# Varying an antibody Fv against a bacterial DUF2442 protein

The target is a bacterial DUF2442 domain-containing protein, or possibly one domain of it. The modelled site is a largely helical surface, with some loop and strand residues, that mixes charged and hydrophobic side chains.

Target sequence: MIWITEAEYIREYKIRLVFNTGAEGIADLEDVLKNDKREIFRLTAKPGNFTKFRVEADTLVWDTGLDLAPEFLFDCVKLGEMVRG

Starting antibody Fv: VH: DVQLQESGPSLVKPSQTLSLTCSVTGDSFEYSAYSWIRKFPGNRLEYMGYVLNEDTKFYNPSLKSRISITRDTSKNQYYLDLNSVTTEDTATYYCANSALAYWGQGTLVTVSA VL: DIVLTQSPATLSVTPGNSVSLSCRASQSIESYLHWYQQKSHESPRLLIKAATTLESGIPSRFSGSGSGTDFTLSINSVETEDFGMYFCQQDYDPLDTFGGGTKLEIK

Computed backbone of the complex, before any changes:
């Protein structure tokens, strides 16, 4: 079972994440937030809302109420590594 | 395709609660959020807040002790309650989607003894 | 709160001429600036979203420019139906705010 231990805002829609496995990387959430039609994603994509997140119950949660599963975020970090490589 | 319409009293006495309804047609509303905005005499617009669901709401901090925005999904209706009104709450009240692309026609509410 | 300052407060123009309306933000809002038209006894109508994107159904004589703190709405060859109030609005911050408006009137 994978969960998030740390999250740090970097810039734009990028968050540095650390997982219980020791894995660490940057998730770029711009496409995730802007390509979903559900309003909670649009609300969370507002820059003043996007920076208001926390690790809660081993997930990443925003003040808007959006939460994203650790497994999904782990895949975002892995995908980002492939793109940079 | 989305149509919004405000309804409620046009006259409210000071210290009472202003209650308005926004009726929404033409879209699925489960994942949509709706906002209330008011326009004062003199053309000043003020964003009041939005509701998406019971866990996702936002209220303008200047109103936070007096405002409640709620929804009834089965009726596709959204409600504004503003407590303890004064004459300074006299304004035209609009509902809109949270992106502010679709607006109702507005309803003038006068607060007067 | 992010303050949006619109200028001028009133702009008189003869139909057929072009105009520019200014909106300035108290801090950078990137491109999270939107423009609305409101005619007498009507609700606001979205014209431009995200500083530069023309909303569907809006005439091409309307255009928007700017980013950061300084934004402009331009109307090329003003038509008689264009007279009314114009507002800018930001949704960068959790709290949306509006400018004080520019009244466009016939000269």
């Amino acid at each position: 079972m994978i969960w998030i231990t740390e999250a740090e805002y970097i810039r734009e829609y990028k968050i540095r994440l650390v997982f219980n496995t020791g894995a660490e990387g940057i998730a770029d959430l711009e496409d995730v937030l802007k390509n979903d039609k559900r309003e909670i994603f649009r609300l969370t994509a507002k820059p003043g809302n996007f920076t208001k997140f926390r690790v809660e119950a081993d997930t990443l949660v925003w003040d808007t109420g959006l939460d994203l599963a650790p497994e999904f975020l782990f895949d975002c970090v892995k995908l980002g590594e492939m793109v940079r490589g | 395709d989305v149509q919004l319409q405000e309804s409620g009293p046009s006259l409210v006495k000071p210290s009472q609660t202003l209650s308005l309804t926004c009726s929404v047609t033409g879209d699925s509303f489960e994942y949509s959020a709706y906002s209330w905005i008011r326009k004062f005499p003199g053309n000043r617009l003020e964003y009041m807040g939005y509701v998406l669901n019971e866990d996702t709401k936002f209220y303008n901090p200047s109103l936070k002790s007096r405002i409640s925005i709620t929804r009834d999904t089965s009726k596709n209706q959204y409600y504004l309650d503003l407590n303890s009104v004064t004459t300074e709450d006299t304004a035209t009240y609009y509902c809109a989607n949270s992106a502010l692309a679709y607006w109702g026609q507005g309803t003038l509410v006068t607060v007067s003894a | 709160d992010i303050v949006l300052t619109q200028s001028p407060a009133t702009l008189s123009v003869t139909p057929g001429n072009s105009v520019s309306l200014s909106c300035r933000a108290s801090q950078s809002i990137e491109s999270y600036l939107h423009w609305y038209q409101q005619k007498s006894h009507e609700s606001p109508r979205l014209l431009i979203k995200a500083a530069t994107t023309l909303e569907s159904g809006i005439p091409s004589r309307f255009s928007g420019s700017g980013s950061g703190t300084d934004f402009t709405l331009s109307i090329n060859s003003v038509e008689t139906e264009d007279f009314g109030m114009y507002f800018c609005q930001q949704d960068y911050d959790p709290l949306d705010t509006f400018g004080g408006g520019t009244k466009l009137e016939i000269k």

Residues are numbered sequentially along each chain, not by an antibody scheme. All structures and mutation effects here come from computation, and none from experiment.

In the starting model, the heavy chain meets target E39, I40, R42, L43 and T64. The light chain covers target P47 and G48, while light-chain D91 and D96 form salt bridges with target R42 and K46, respectively. Each variant is built on and compared with the best design so far, called the template.

## 1. What does light-chain Y32W do?

It is expected to help, and this variant becomes the template. The CDR-L1 tyrosine hydrogen-bonds to target Y13 and rests against P47. Tryptophan gives up that bond but spreads across target A45, K46 and P47, so its broader ring probably repays the loss through packing.

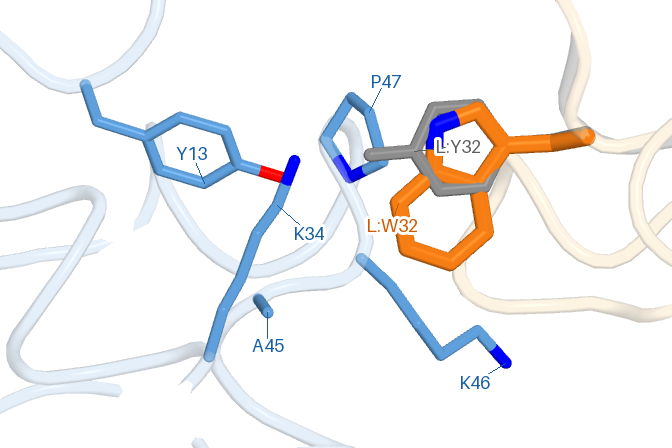
Light-chain Y32W, with the old side chain in gray, the new one in orange, and target Y13, A45, K46 and P47 in blue. Here and below, any dashes link polar atoms that lie close in one sampled model; the description keeps to bonds found in a majority of the models.

## 2. How does heavy-chain S32A fare?

No real change is expected, so the template stays. This CDR-H1 serine only grazes target E39, and alanine makes no lasting contact, which suggests that the hydroxyl contributes little.

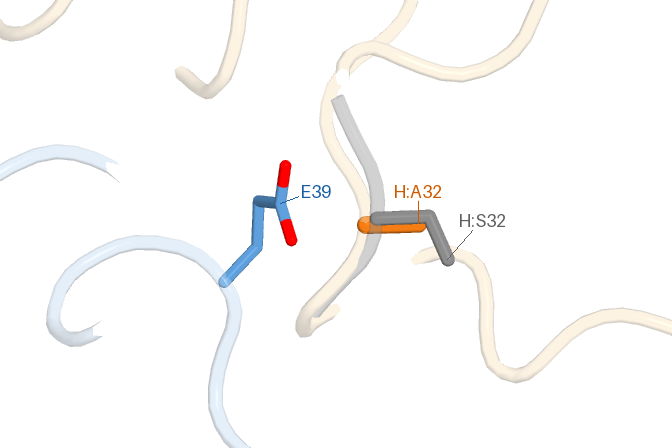
Heavy-chain S32A beside target E39.

## 3. What comes of light-chain W32Y/P94V?

The pair is expected to hurt badly and is dropped. Tyrosine covers only target P47. In CDR-L3, proline's backbone hydrogen bond to target K46 and its packing against G48 give way to a valine backbone bond to N49. Heavy-chain T56 and A99 also lose their packing against target T64 and R42. The fit may shift as a whole, though neither mutation can be blamed alone.

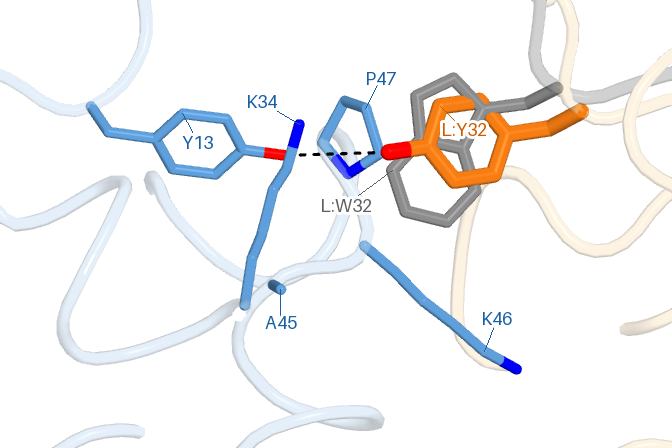
Light-chain W32Y with target Y13, A45, K46 and P47.

## 4. What about heavy-chain A99Y with light-chain P94Y?

This combination is expected to hurt, and the template stands. The CDR-H3 tyrosine lies against target R42 as alanine does, but light-chain Y94 only brushes target K46 and N49. Target R42 loses its salt bridge with light-chain D91 and its bond to the backbone of heavy-chain S98. The added bulk may disturb the polar groups around this arginine.

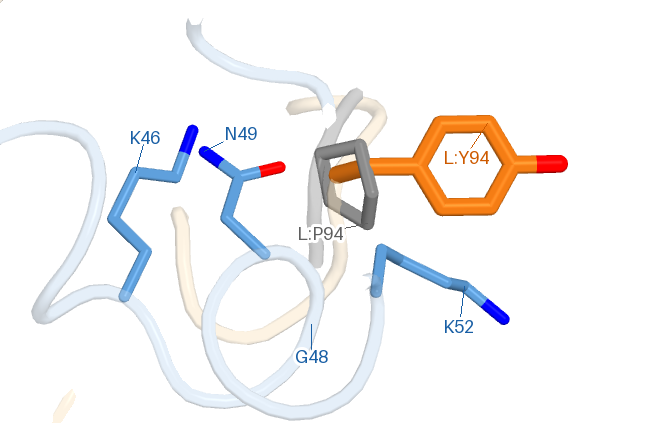
Light-chain P94Y among target K46, G48, N49 and K52.

## 5. How does light-chain W32Y/Y92Q compare?

It is expected to hurt a great deal and is set aside. Light-chain Y32 returns to target Y13 and P47. In CDR-L3, glutamine keeps the packing against target P47 and the backbone-to-backbone bond with G48, while heavy-chain L52 gains contact with target L43. These contacts do not explain so large a loss.

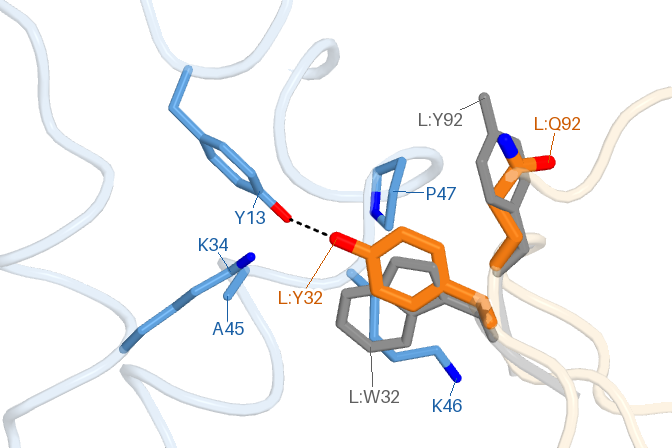
Light-chain W32Y/Y92Q near target Y13, A45, K46 and P47.

## 6. What happens with light-chain W32Y/Y92F?

The pair is expected neither to help nor to hurt, so the template is unchanged. Light-chain Y32 again meets target Y13 and P47, F92 preserves the contacts with target P47 and G48, and light-chain P94 adds packing against target N49. This variant differs from the previous one only in having phenylalanine instead of glutamine. Position 92 therefore seems to favor an aromatic ring, a good partner for proline, even without a hydroxyl.

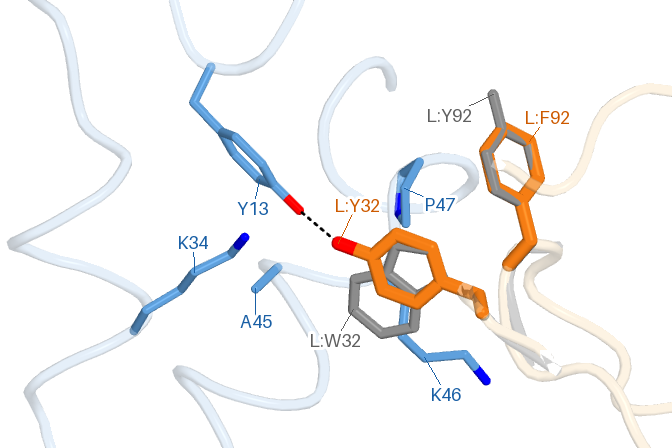
Light-chain W32Y/Y92F near target Y13, A45, K46 and P47.

## 7. What is the effect of light-chain D96Y?

On this template it is expected to hurt severely, and it is not kept. The CDR-L3 aspartate's salt bridge with target K46 becomes a packing contact. Light-chain D91 picks up a bridge to that lysine, and heavy-chain L52 reaches target E39. However, target R42 loses the heavy-chain S98 backbone bond and A99 packing, and light-chain W32 leaves target A45. In these surroundings, the rearrangement apparently costs more than it returns.

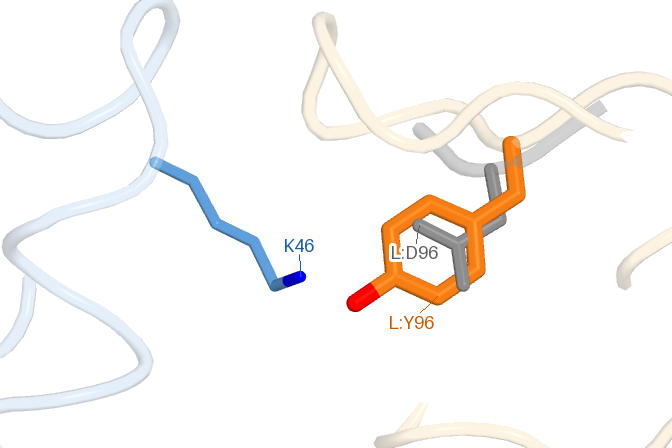
Light-chain D96Y beside target K46.

## 8. How does heavy-chain Y50K fare with light-chain W32M?

Together they are expected to hurt greatly, so neither is carried forward. In the template, Y50 of CDR-H2 sits against target L43, and light-chain W32 covers target A45 through P47. The variant cannot be placed reliably on the target, so its contacts are unknown. Losing aromatic packing on both chains is a plausible cause.

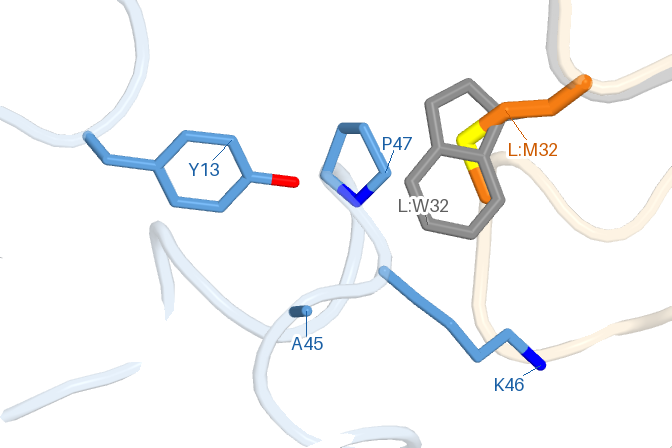
Light-chain W32M, overlaid on the template's pose, with target Y13, A45, K46 and P47.

## 9. What does light-chain D91Y change?

This lone mutation is expected to hurt badly and is discarded. The CDR-L3 aspartate forms a salt bridge with target R42, whereas tyrosine merely skims K46. A small acidic side chain probably suits this positively charged patch much better than a bulky neutral ring.

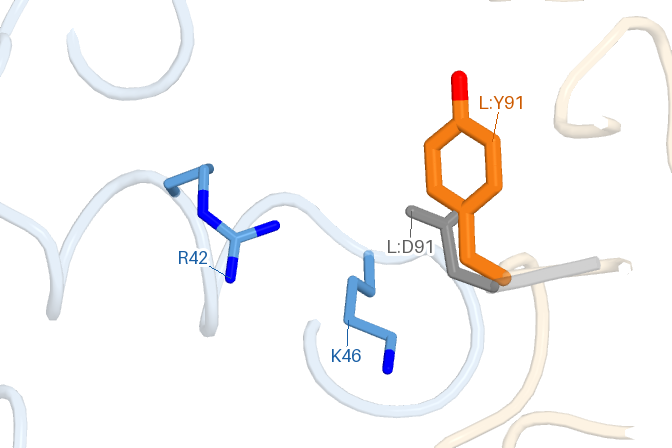
Light-chain D91Y with target R42 and K46.

## 10. What follows from heavy-chain S32N with light-chain W32Y?

Little difference is expected, and the template remains. Asparagine, like serine, hardly reaches target E39, while tyrosine trades tryptophan's wider packing for the hydrogen bond to target Y13. Tryptophan's advantage may depend on context, or asparagine may offset its loss; the contacts do not say which.

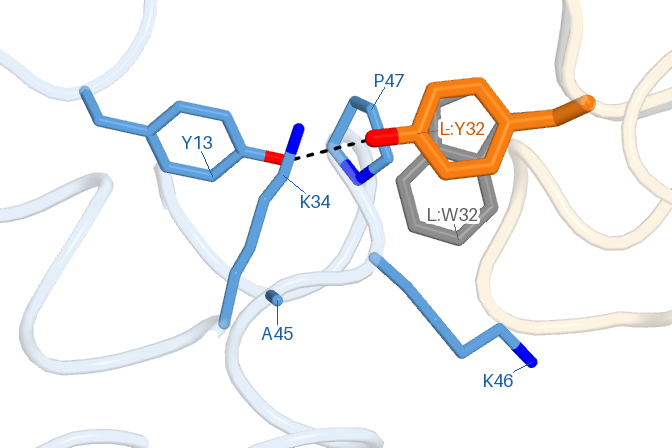
Light-chain W32Y alongside target Y13, A45, K46 and P47.

## 11. How does heavy-chain Y50L/L52Y turn out?

The swap is expected to be about neutral and is not adopted. Leucine takes over the contact with target L43. The new tyrosine at position 52 covers target E39 as well as I40, and heavy-chain S98 also gains packing against target E39. This largely hydrophobic patch seems to accept either arrangement of these CDR-H2 side chains.

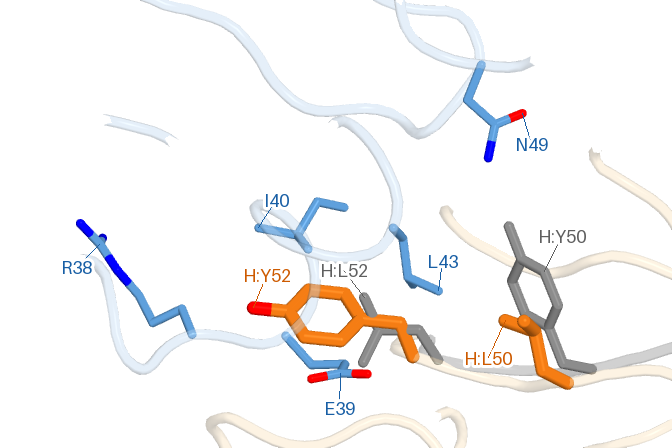
Heavy-chain Y50L/L52Y with target E39, I40 and L43.

## 12. What about heavy-chain A33R with light-chain Y92E?

The pair is expected to hurt severely, leaving the template in place. There, A33 of CDR-H1 lightly touches target E39 and L43, and light-chain Y92 meets target P47 and G48. No dependable pose emerges for the variant. Arginine may be too large for its spot, and glutamate removes the ring beside target P47, but their effects cannot be separated.

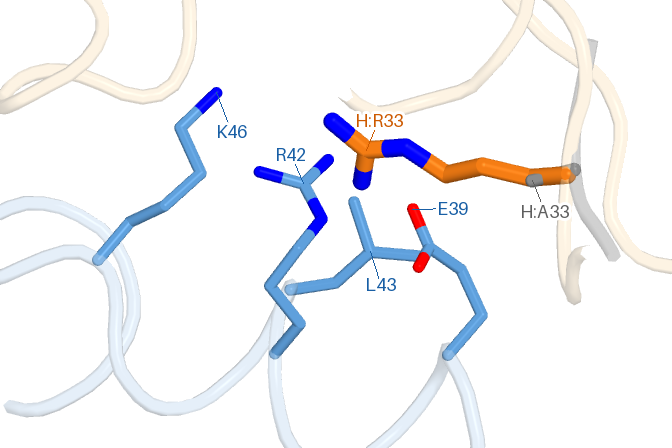
Heavy-chain A33R, overlaid on the template's pose, with target E39, R42, L43 and K46.

## 13. What does heavy-chain Y31F do alongside light-chain P94I?

This variant is expected to hurt greatly and is dropped. In the template, Y31 of CDR-H1 leans on target R38 and shares a backbone hydrogen bond with E39, while light-chain P94 meets target K46 and G48. The variant's placement is too uncertain to give new contacts. The resemblance to the valine variant hints that branched hydrophobic residues fit poorly at position 94, though neither is tested alone.

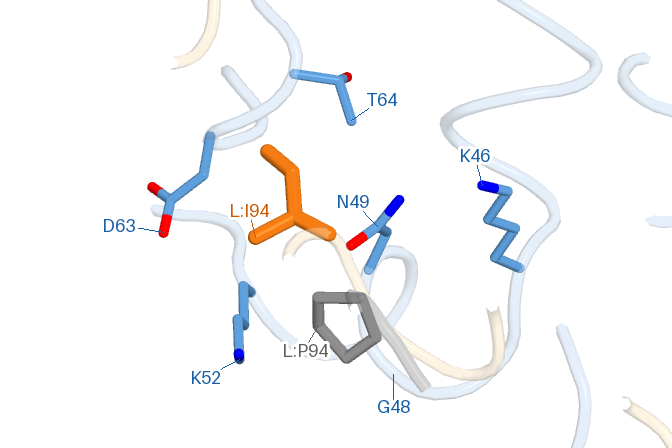
Light-chain P94I among target K46, G48, N49 and K52.

## 14. How does heavy-chain S32N fare with light-chain P94S?

The pair is expected to help, and both mutations enter the template. Asparagine still only grazes target E39. Serine keeps the backbone bond to target K46 and replaces proline's packing with hydrogen bonds to target N49, K52 and the G48 backbone, although heavy-chain A99 loses contact with target R42. A small hydroxyl side chain plausibly suits this polar corner, but the gain belongs to the pair.

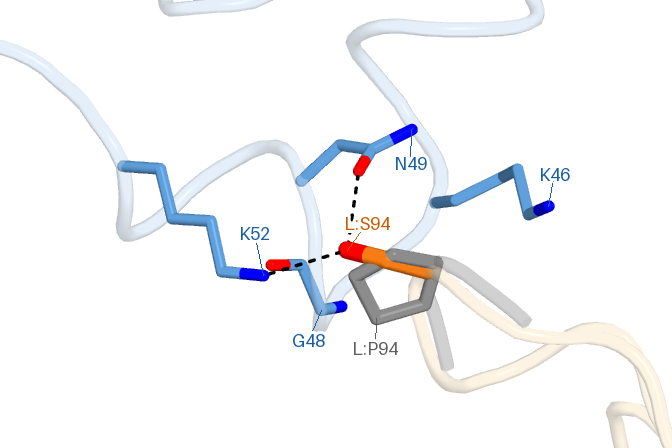
Light-chain P94S among target K46, G48, N49 and K52.

## 15. What comes of heavy-chain E54D with light-chain W32Y?

These mutations are expected to hurt, so the template stays. Neither acid at this CDR-H2 position holds a target contact, and tyrosine covers only target P47. Heavy-chain T56 lets go of target T64, and heavy-chain S98 loses its backbone bond to target R42. New packing by heavy-chain L52 on target L43, and by light-chain E30 and Y92 on target P47 and G48, apparently fails to compensate.

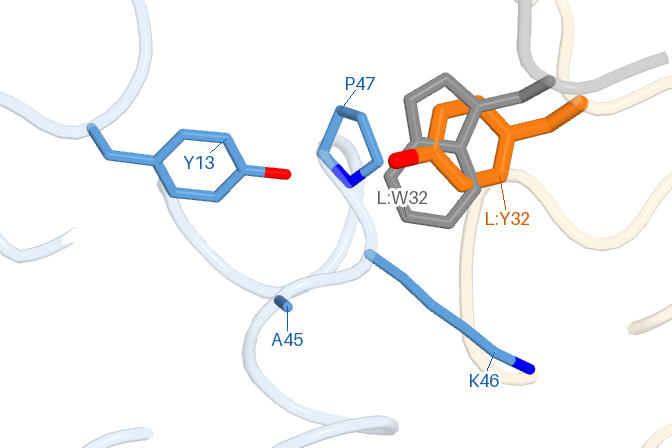
Light-chain W32Y beside target Y13, A45, K46 and P47.

## 16. What happens with heavy-chain S28D and light-chain D96Y?

Together they are expected to help, and both are kept. Position 28 in CDR-H1 has no stable target contact before or after. Light-chain Y96 again replaces a salt bridge with packing against target K46, and light-chain D91 now gives that lysine a backbone hydrogen bond as well as a salt bridge. Heavy-chain A33 gains a backbone bond to target E39. Lost are the packing of heavy-chain T56 on target T64, that of light-chain W32 on target A45, and the heavy-chain S98 backbone bond to target R42.

The contrast with variant 7 suggests that D96Y depends on its surroundings. Light-chain S94 is nearby in the same loop, but heavy-chain N32 and D28 also differ, so the cause is not isolated.

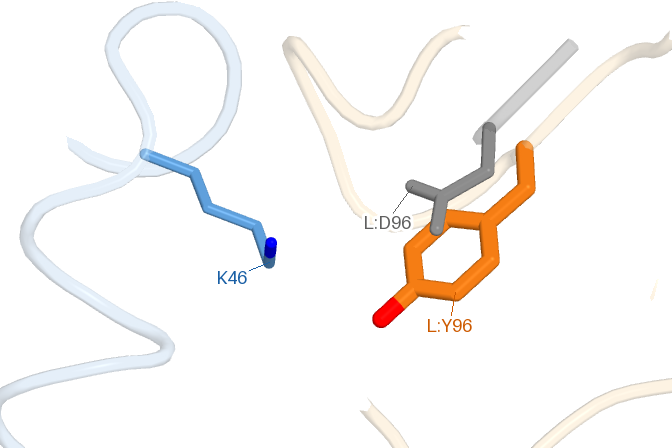
Light-chain D96Y next to target K46.

## Which design comes out best?

Variant 16 does, carrying heavy-chain S28D/S32N and light-chain Y32W/P94S/D96Y. It is predicted to be far better than the starting design, and its interface is modelled with confidence.

Final sequence: VH: DVQLQESGPSLVKPSQTLSLTCSVTGDDFEYNAYSWIRKFPGNRLEYMGYVLNEDTKFYNPSLKSRISITRDTSKNQYYLDLNSVTTEDTATYYCANSALAYWGQGTLVTVSA VL: DIVLTQSPATLSVTPGNSVSLSCRASQSIESWLHWYQQKSHESPRLLIKAATTLESGIPSRFSGSGSGTDFTLSINSVETEDFGMYFCQQDYDSLYTFGGGTKLEIK

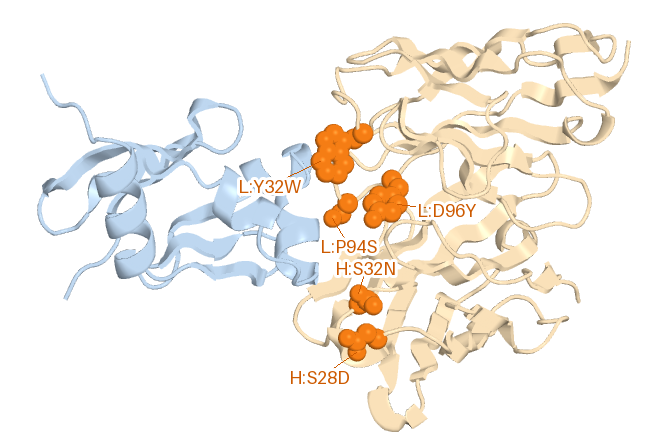
The whole final complex, with the target in pale blue, the binder in pale orange, and side chains that differ from the start as orange spheres.

## What does this target want from a binder?

The predictions favor aromatic cover around target P47, from tryptophan at light-chain 32 and tyrosine or phenylalanine at light-chain 92. They also favor aspartate at light-chain 91, which pairs with target R42 at the start and K46 in the final design. Small, polar serine at light-chain 94 appears to suit the area around target N49. Tyrosine at light-chain 96 is favored only alongside the other final mutations; without them, aspartate is the safer choice.

On the heavy chain, the models favor hydrophobic or aromatic residues at 50 and 52 against target L43 and I40. They retain a small A33 beside target E39, with S98 hydrogen-bonding to target E39 and R42, and T56 to the target T64 backbone.

The predictions argue against replacing the acid at light-chain 91 with a ring, or the ring at light-chain 92 with a flexible polar side chain. Less certainly, since these appear only in paired mutations, they disfavor branched or bulky residues at light-chain 94 and long, positively charged ones at heavy-chain 33 and 50.